# Mutating a nanobody against an ABM domain-containing protein

The target is an ABM domain-containing protein from Novosphingobium.

Target sequence: MAIGGLVRLVPKPGAEAELLERVRDIVEDVRGEPGNVVAYVLRDDANPDDVLMFELFADDAAIAAHRAAPHSHEKGPKIAALLAKPMESQFVETRESLG

Starting nanobody, numbered sequentially along the chain: EVQLQASGGGLVQAGGSLRLSCAASGRTSRILVMAWFRQAPGKEREFVTAIDWDWGVTSYTDSVKGRFTISRDNAKNTVYLEMNSLKPEDTAVYYCATALSNNDRDLYGEGAYDYWGQGTQVTVSS

This is the structural model for those sequences.
Amino acid sequence: MAIGGLVRLVPKPGAEAELLERVRDIVEDVRGEPGNVVAYVLRDDANPDDVLMFELFADDAAIAAHRAAPHSHEKGPKIAALLAKPMESQFVETRESLG
Amino acid sequence: EVQLQASGGGLVQAGGSLRLSCAASGRTSRILVMAWFRQAPGKEREFVTAIDWDWGVTSYTDSVKGRFTISRDNAKNTVYLEMNSLKPEDTAVYYCATALSNNDRDLYGEGAYDYWGQGTQVTVSS
Repeated sequence: MAIGGLVRLVPKPGAEAELLERVRDIVEDVRGEPGNVVAYVLRDDANPDDVLMFELFADDAAIAAHRAAPHSHEKGPKIAALLAKPMESQFVETRESLG
Repeated sequence: EVQLQASGGGLVQAGGSLRLSCAASGRTSRILVMAWFRQAPGKEREFVTAIDWDWGVTSYTDSVKGRFTISRDNAKNTVYLEMNSLKPEDTAVYYCATALSNNDRDLYGEGAYDYWGQGTQVTVSS
């Protein structure tokens, strides 16, 4: 059973392109984490300037390692500085087995 | 489930300092935000400060900016509130709280928080 997050990032006016670029960059680091199952940067058709992320991790230990990763501390605050409001997120779990 | 244990309160003179701690236990991987609220006698519980668990981004209510600092220790699953230049107006019971989701929630409102610690009393005398 995998655990993950759905995240919405709403850019400040004028920060849309920089936000997307920085999010793509940090998501590449996330994909390199041993416990990452998948990570996607997504477009919301109803709010196309918003940046969505969907990330799944193997277990709770993988989430702890993700939060401790250098890219989280180094790149996360720079992304947050581009946001019009705090990032929105929620935890999710798969209902199916990952095999 | 997450359990929260707040500590570090006490009596201090105006201008003094205190450090509060809030230790989280249980399923701590599910924490998204940790916050401090406070409740003065006869008043509603109000937001003081918060820190997100992923990136460590902080927010503060205006009346404490520059005087209070929230921080966290990931290894201990603990947040701290360093309170400097304390004023009698800061007298309150301080509560820590955690949110497991902030999707379309007002994080300054107590309704956004899923688990609460018991409070710790801070009293600032003139």

All structures and binding effects described here are computed, and none has been measured.

## S29D and L32E

Both mutations fall in the nanobody's CDR1. S29 hydrogen-bonds to target D60 and, through a backbone contact, to R67, while L32 packs against target S89 and F91.

Predicted affinity decreases sharply, and the starting design remains the current lead. The variant has no reliable modelled pose. Plausibly, D29 repels target D60, and charged E32 is a poor partner for an aromatic ring.

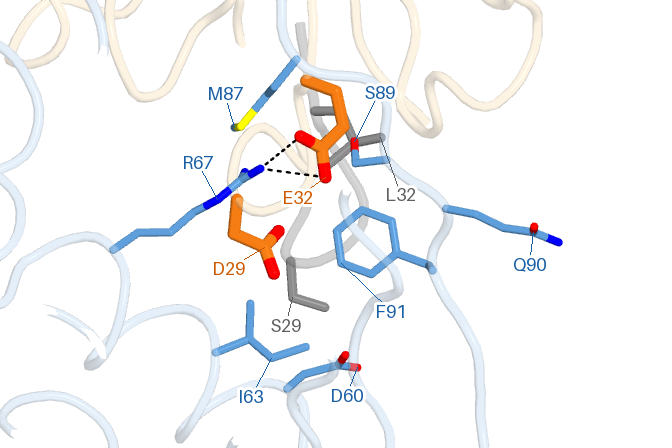
S29D and L32E near target D60, R67, S89 and F91, with old side chains gray, new ones orange and target residues blue. Only one of the repeated predictions is pictured each time, with dashes for its possible hydrogen bonds; only those that persist from model to model count as bonds in the text.

## S29R and D52G

This variant replaces S29, the partner of target D60, along with CDR2 residue D52, which only grazes target M87.

The result is a large decrease in predicted affinity, with no trustworthy pose to inspect. Arginine complements D60 in charge but may be too bulky here, and glycine could loosen CDR2.

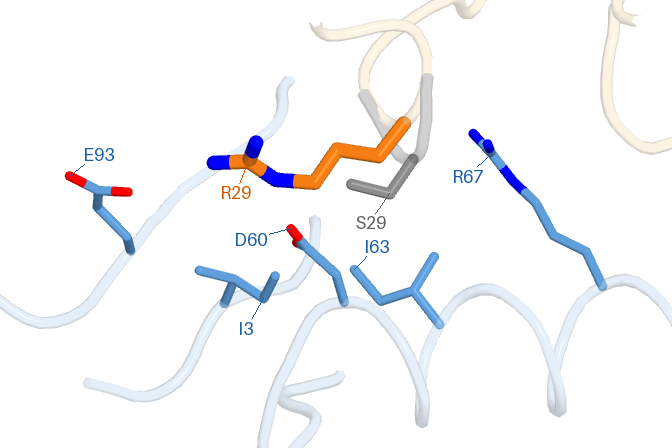
S29R near target I3, D60, R67 and E93.

## L32I and R105K

L32 rests on target S89 and F91, whereas R105 in CDR3 has no lasting target contact.

Predicted affinity increases, and the current lead now carries both mutations. I32 keeps the same partners, and K105 stays off the target. Nanobody D54 gains packing on target M87, while N102 loses a hydrogen bond to target S89. Isoleucine's branching may settle CDR1, but the contacts offer no clear explanation.

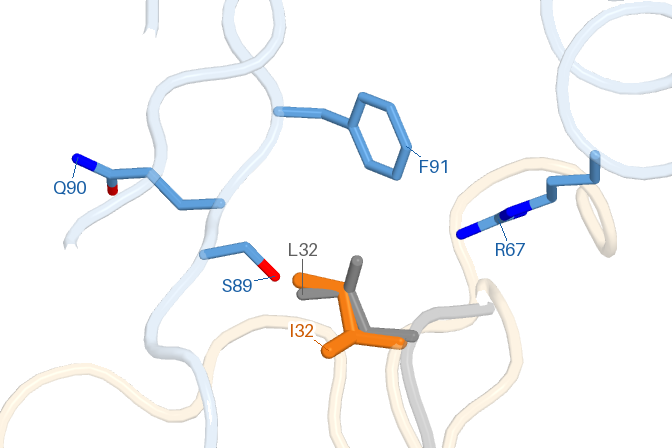
L32I beside target S89, Q90 and F91.

## I32D and W55Q

I32 packs against target S89 and F91. In CDR2, W55 lies against target G76, I79, A80 and M87.

Here predicted affinity decreases steeply, and the model cannot place the variant with confidence. Both mutations put polar groups against largely nonpolar surfaces, which probably costs packing and the benefit of excluding water.

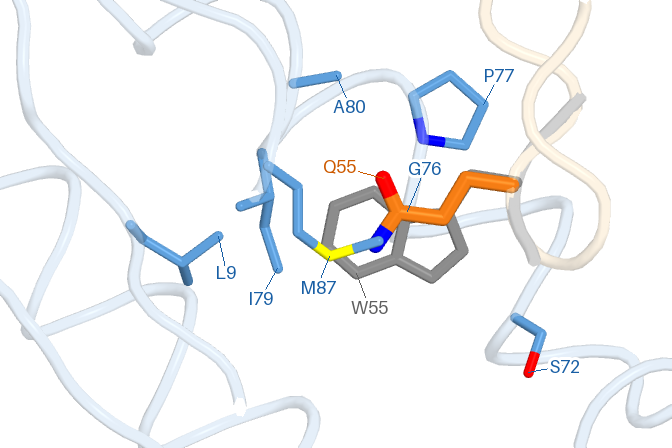
W55Q near target G76, I79, A80 and M87, with the variant laid onto the earlier design's pose.

## S29F and R30V

S29 hydrogen-bonds to target D60. Its neighbor R30 forms salt bridges with target D60 and E93 and packs on I3 and F91.

The pair brings a large decrease in predicted affinity. F29 packs on target I3, D60 and F91 but loses the D60 hydrogen bond, and V30 retains only F91. Nanobody R27 also loses its bridge to D60, and I32 its packing. New hydrophobic contact apparently cannot replace the polar network around these acids.

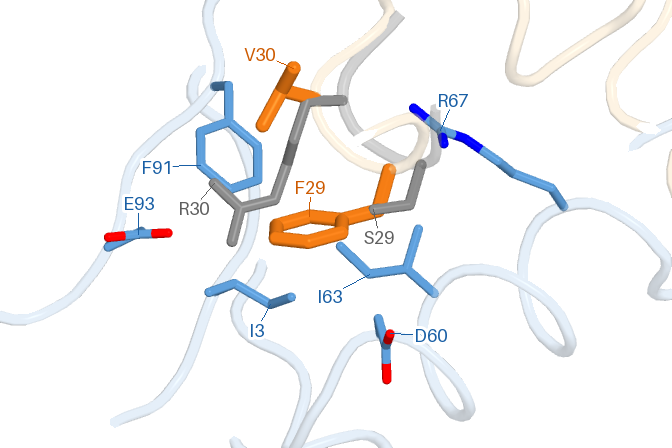
S29F and R30V among target I3, D60, F91 and E93.

## W53L and D54T

In CDR2, W53 packs on target R67. D54 forms a salt bridge with that arginine and also touches target M87.

Predicted affinity increases, making this variant the current lead. L53 only brushes target R67, T54 lightly touches target H66, R67 and S72, and nanobody R27 loses its bridge to target D60. Contacts alone do not explain the gain. Perhaps the smaller leucine relieves crowding, or neutral threonine costs less to strip of water than aspartate.

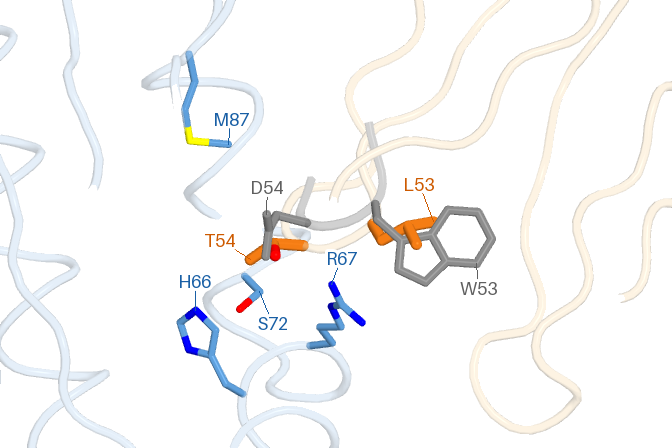
W53L and D54T near target H66, R67, S72 and M87.

## R30K and N102Y

R30 bridges target D60 and E93. N102, in CDR3, hydrogen-bonds to the backbone of target M87 and S89 and packs on E88.

With these mutations, predicted affinity decreases greatly. K30 keeps only the packing on target F91. Y102 touches target P86 and preserves the backbone pairing with S89, but loses the other hydrogen bonds. Charge alone seems insufficient at 30, where arginine's broad tip can engage two acids, though the loss at 102 may matter as much.

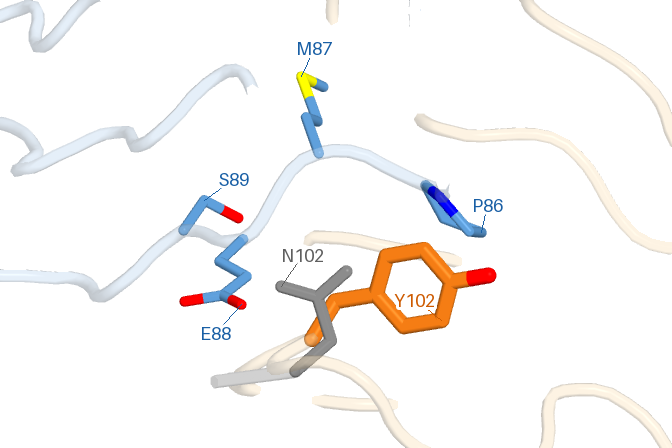
N102Y beside target P86, M87, E88 and S89.

## I32L and T54R

I32, which now packs only on target F91, reverts to leucine. T54 sits loosely against target H66, R67 and S72.

A large decrease in predicted affinity follows. Yet L32 touches target S89 and F91, and R54 packs on target M87 and forms a salt bridge with target E55. Fitting a long, positive side chain near target R67 may cost more than the bridge returns.

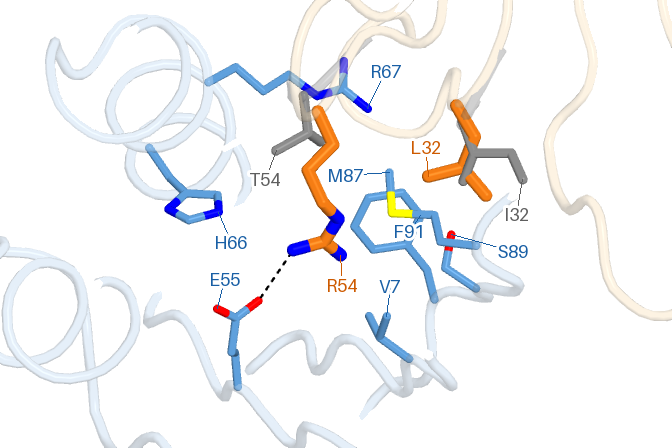
T54R and I32L near target E55, R67, M87 and F91.

## D52S and L53A

These CDR2 residues make only faint contacts, D52 with target M87 and L53 with target R67.

Predicted affinity decreases by a wide margin. S52 has no stable contact, A53 still grazes target R67, and a few contacts appear elsewhere. The interface does not account for this result, so the original residues may help shape the loop.

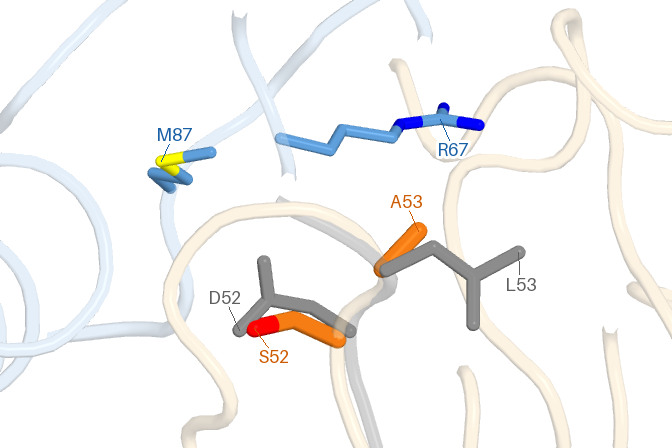
D52S and L53A near target R67 and M87.

## D52I and L53I

The same two residues, lightly touching target M87 and R67, now both become isoleucine.

This variant shows a large decrease in predicted affinity, even though I52 packs on target P86, I53 on target R67 and T54 on target M87. Every variant lacking D52 fares poorly, which suggests a structural role for it, although none changes it alone.

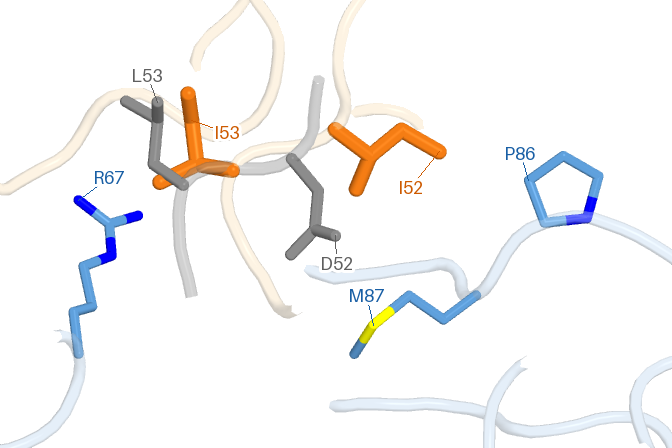
D52I and L53I near target R67, P86 and M87.

## R30G and W55F

R30 ties CDR1 to target D60, E93, I3 and F91. W55 covers target L9, S72, G76, I79 and M87.

Predicted affinity decreases heavily. G30 forms no salt bridges and scarcely reaches target F91, while F55 keeps most of the tryptophan's partners, trading target S72 for M53. Removing the arginine is the more obvious cost, but the smaller ring may contribute.

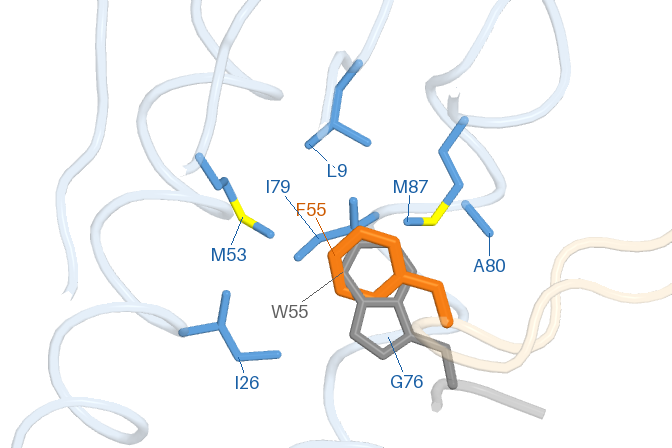
W55F among target L9, M53, G76, I79 and M87.

## V33A and A99L

Neither V33 in CDR1 nor A99 in CDR3 makes sustained contact with the target.

Predicted affinity increases, and both mutations join the current lead. The new residues also stay off the target, but CDR3's contacts change. S101 packs on target Q90, N103 hydrogen-bonds to Q90, and D104 forms a salt bridge with target K85, while two hydrogen bonds to the target S89 backbone disappear. Shrinking one side chain and enlarging the other may repack the nanobody and reposition CDR3.

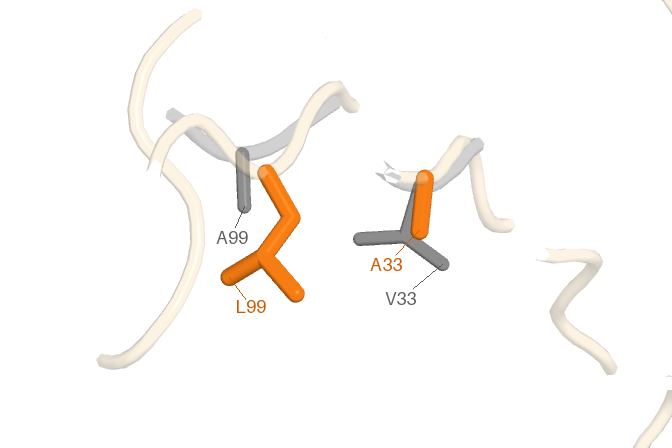
V33A and A99L, with no target residue close enough to be drawn.

## N102R and D104N

N102 hydrogen-bonds to the backbone of target M87 and S89. D104 pairs with target K85 but also lies near the like-charged E88.

The outcome is a steep decrease in predicted affinity. R102 packs on target M87 and E88 and keeps the S89 backbone pairing, but loses the M87 hydrogen bond. N104 hardly reaches target K85 or E88. Any relief from repulsion seems outweighed by the lost polar contacts.

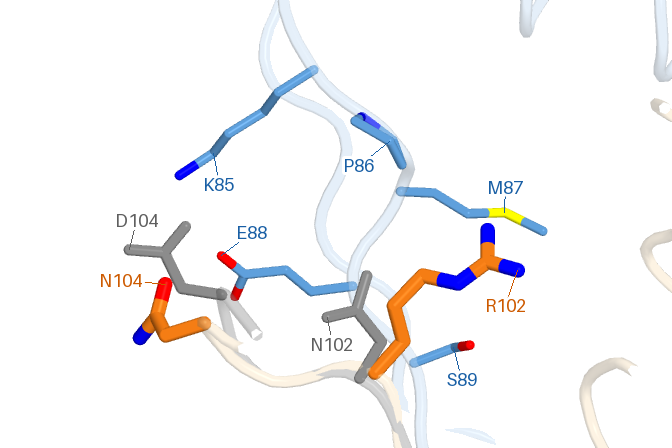
N102R and D104N along target K85, M87, E88 and S89.

## T54D and W55F

T54 now packs on target H66, and W55 spans target L9, S72, G76, I79, A80 and M87.

Predicted affinity decreases substantially. D54 restores the salt bridge to target R67, but F55 loses target S72 and A80, and nanobody D104 loses its bridge to target K85. Phenylalanine may underfill this site, and aspartate may again pay for shedding water.

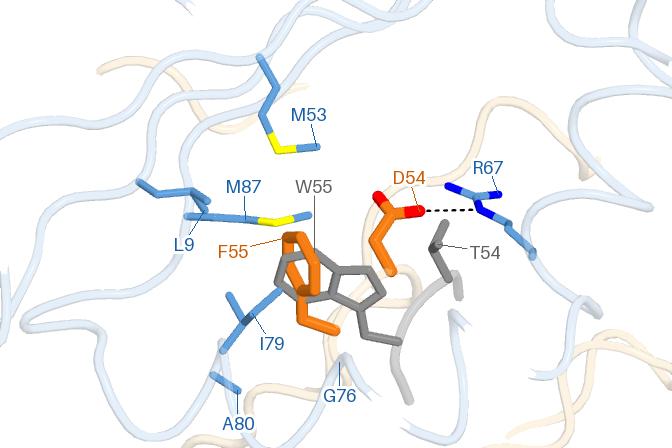
T54D and W55F near target L9, R67, I79, A80 and M87.

## S101I and L107G

In CDR3, S101 packs on target Q90 and L107 on target P86.

Together, the mutations cause a large decrease in predicted affinity. I101 still touches Q90, but nanobody N103 loses its hydrogen bond there, and G107 makes little contact with P86. Isoleucine may crowd that bond, while glycine removes packing and probably makes the loop more flexible.

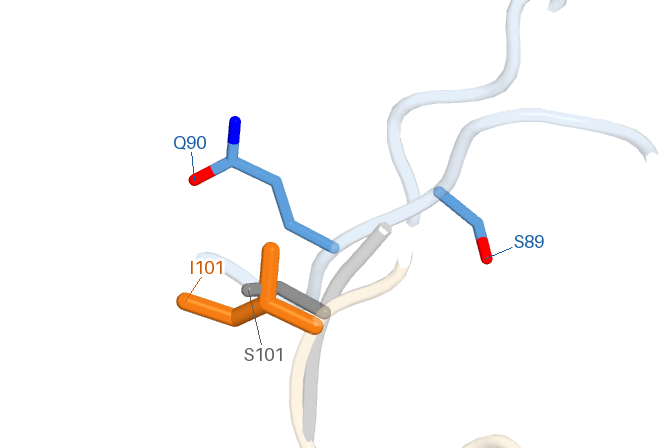
S101I beside target S89 and Q90.

## I31L and L53P

I31 in CDR1 makes a backbone hydrogen bond with target R67, against which L53 packs.

Predicted affinity decreases strongly. Both contacts survive and T54 gains a hydrogen bond to R67, but the links from T54, N103 and D104 to target H66, Q90 and K85 are lost. Proline's constrained backbone, or leucine's different branching, may shift the loops.

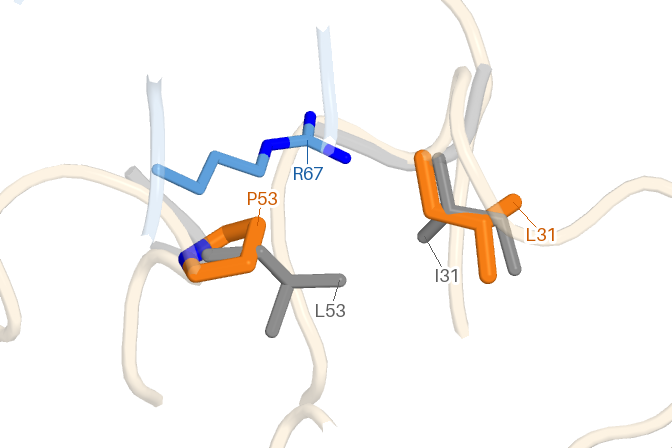
I31L and L53P beside target R67.

## What the target wants from a binder

The best design carries L32I, V33A, W53L, D54T, A99L and R105K, and its predicted affinity is far higher than the starting design's.

Final sequence: EVQLQASGGGLVQAGGSLRLSCAASGRTSRIIAMAWFRQAPGKEREFVTAIDLTWGVTSYTDSVKGRFTISRDNAKNTVYLEMNSLKPEDTAVYYCATLLSNNDKDLYGEGAYDYWGQGTQVTVSS

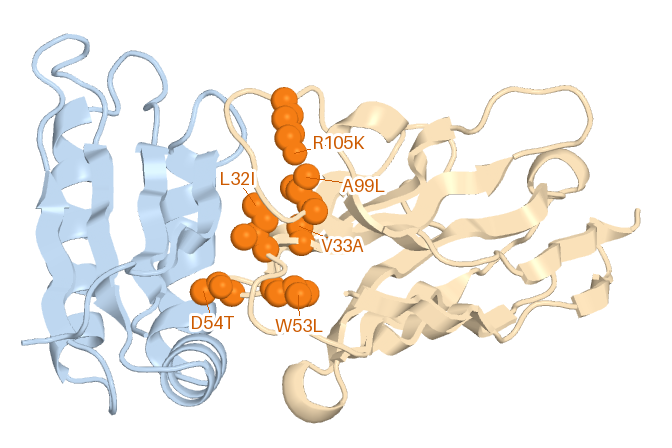
The final complex, with the target pale blue, the binder pale orange and side chains that differ from the start as orange spheres.

Because mutations come in pairs, individual preferences remain inferences. In CDR1, the predictions favor a small hydrogen-bonding serine at 29 for target D60, arginine at 30 for target D60 and E93, and nonpolar isoleucine at 32 for target F91. R27 adds a salt bridge to target E93.

In CDR2, they favor tryptophan's broad ring at 55 against target L9, G76, I79, A80 and M87. Leucine at 53 and small, neutral threonine at 54 suit target R67 and H66, and D52 appears worth keeping despite its minimal contact.

In CDR3, they favor compact polar residues at 101 to 103 along target M87 to Q90, aspartate at 104 for target K85, and leucine at 107 for target P86. Away from the interface, A33 with L99 may support this arrangement.

The predictions argue against charge at 32 or 54, bulk at 29 or 102, and smaller replacements for R30 or W55. An extra salt bridge or packing contact does not by itself signal higher predicted affinity.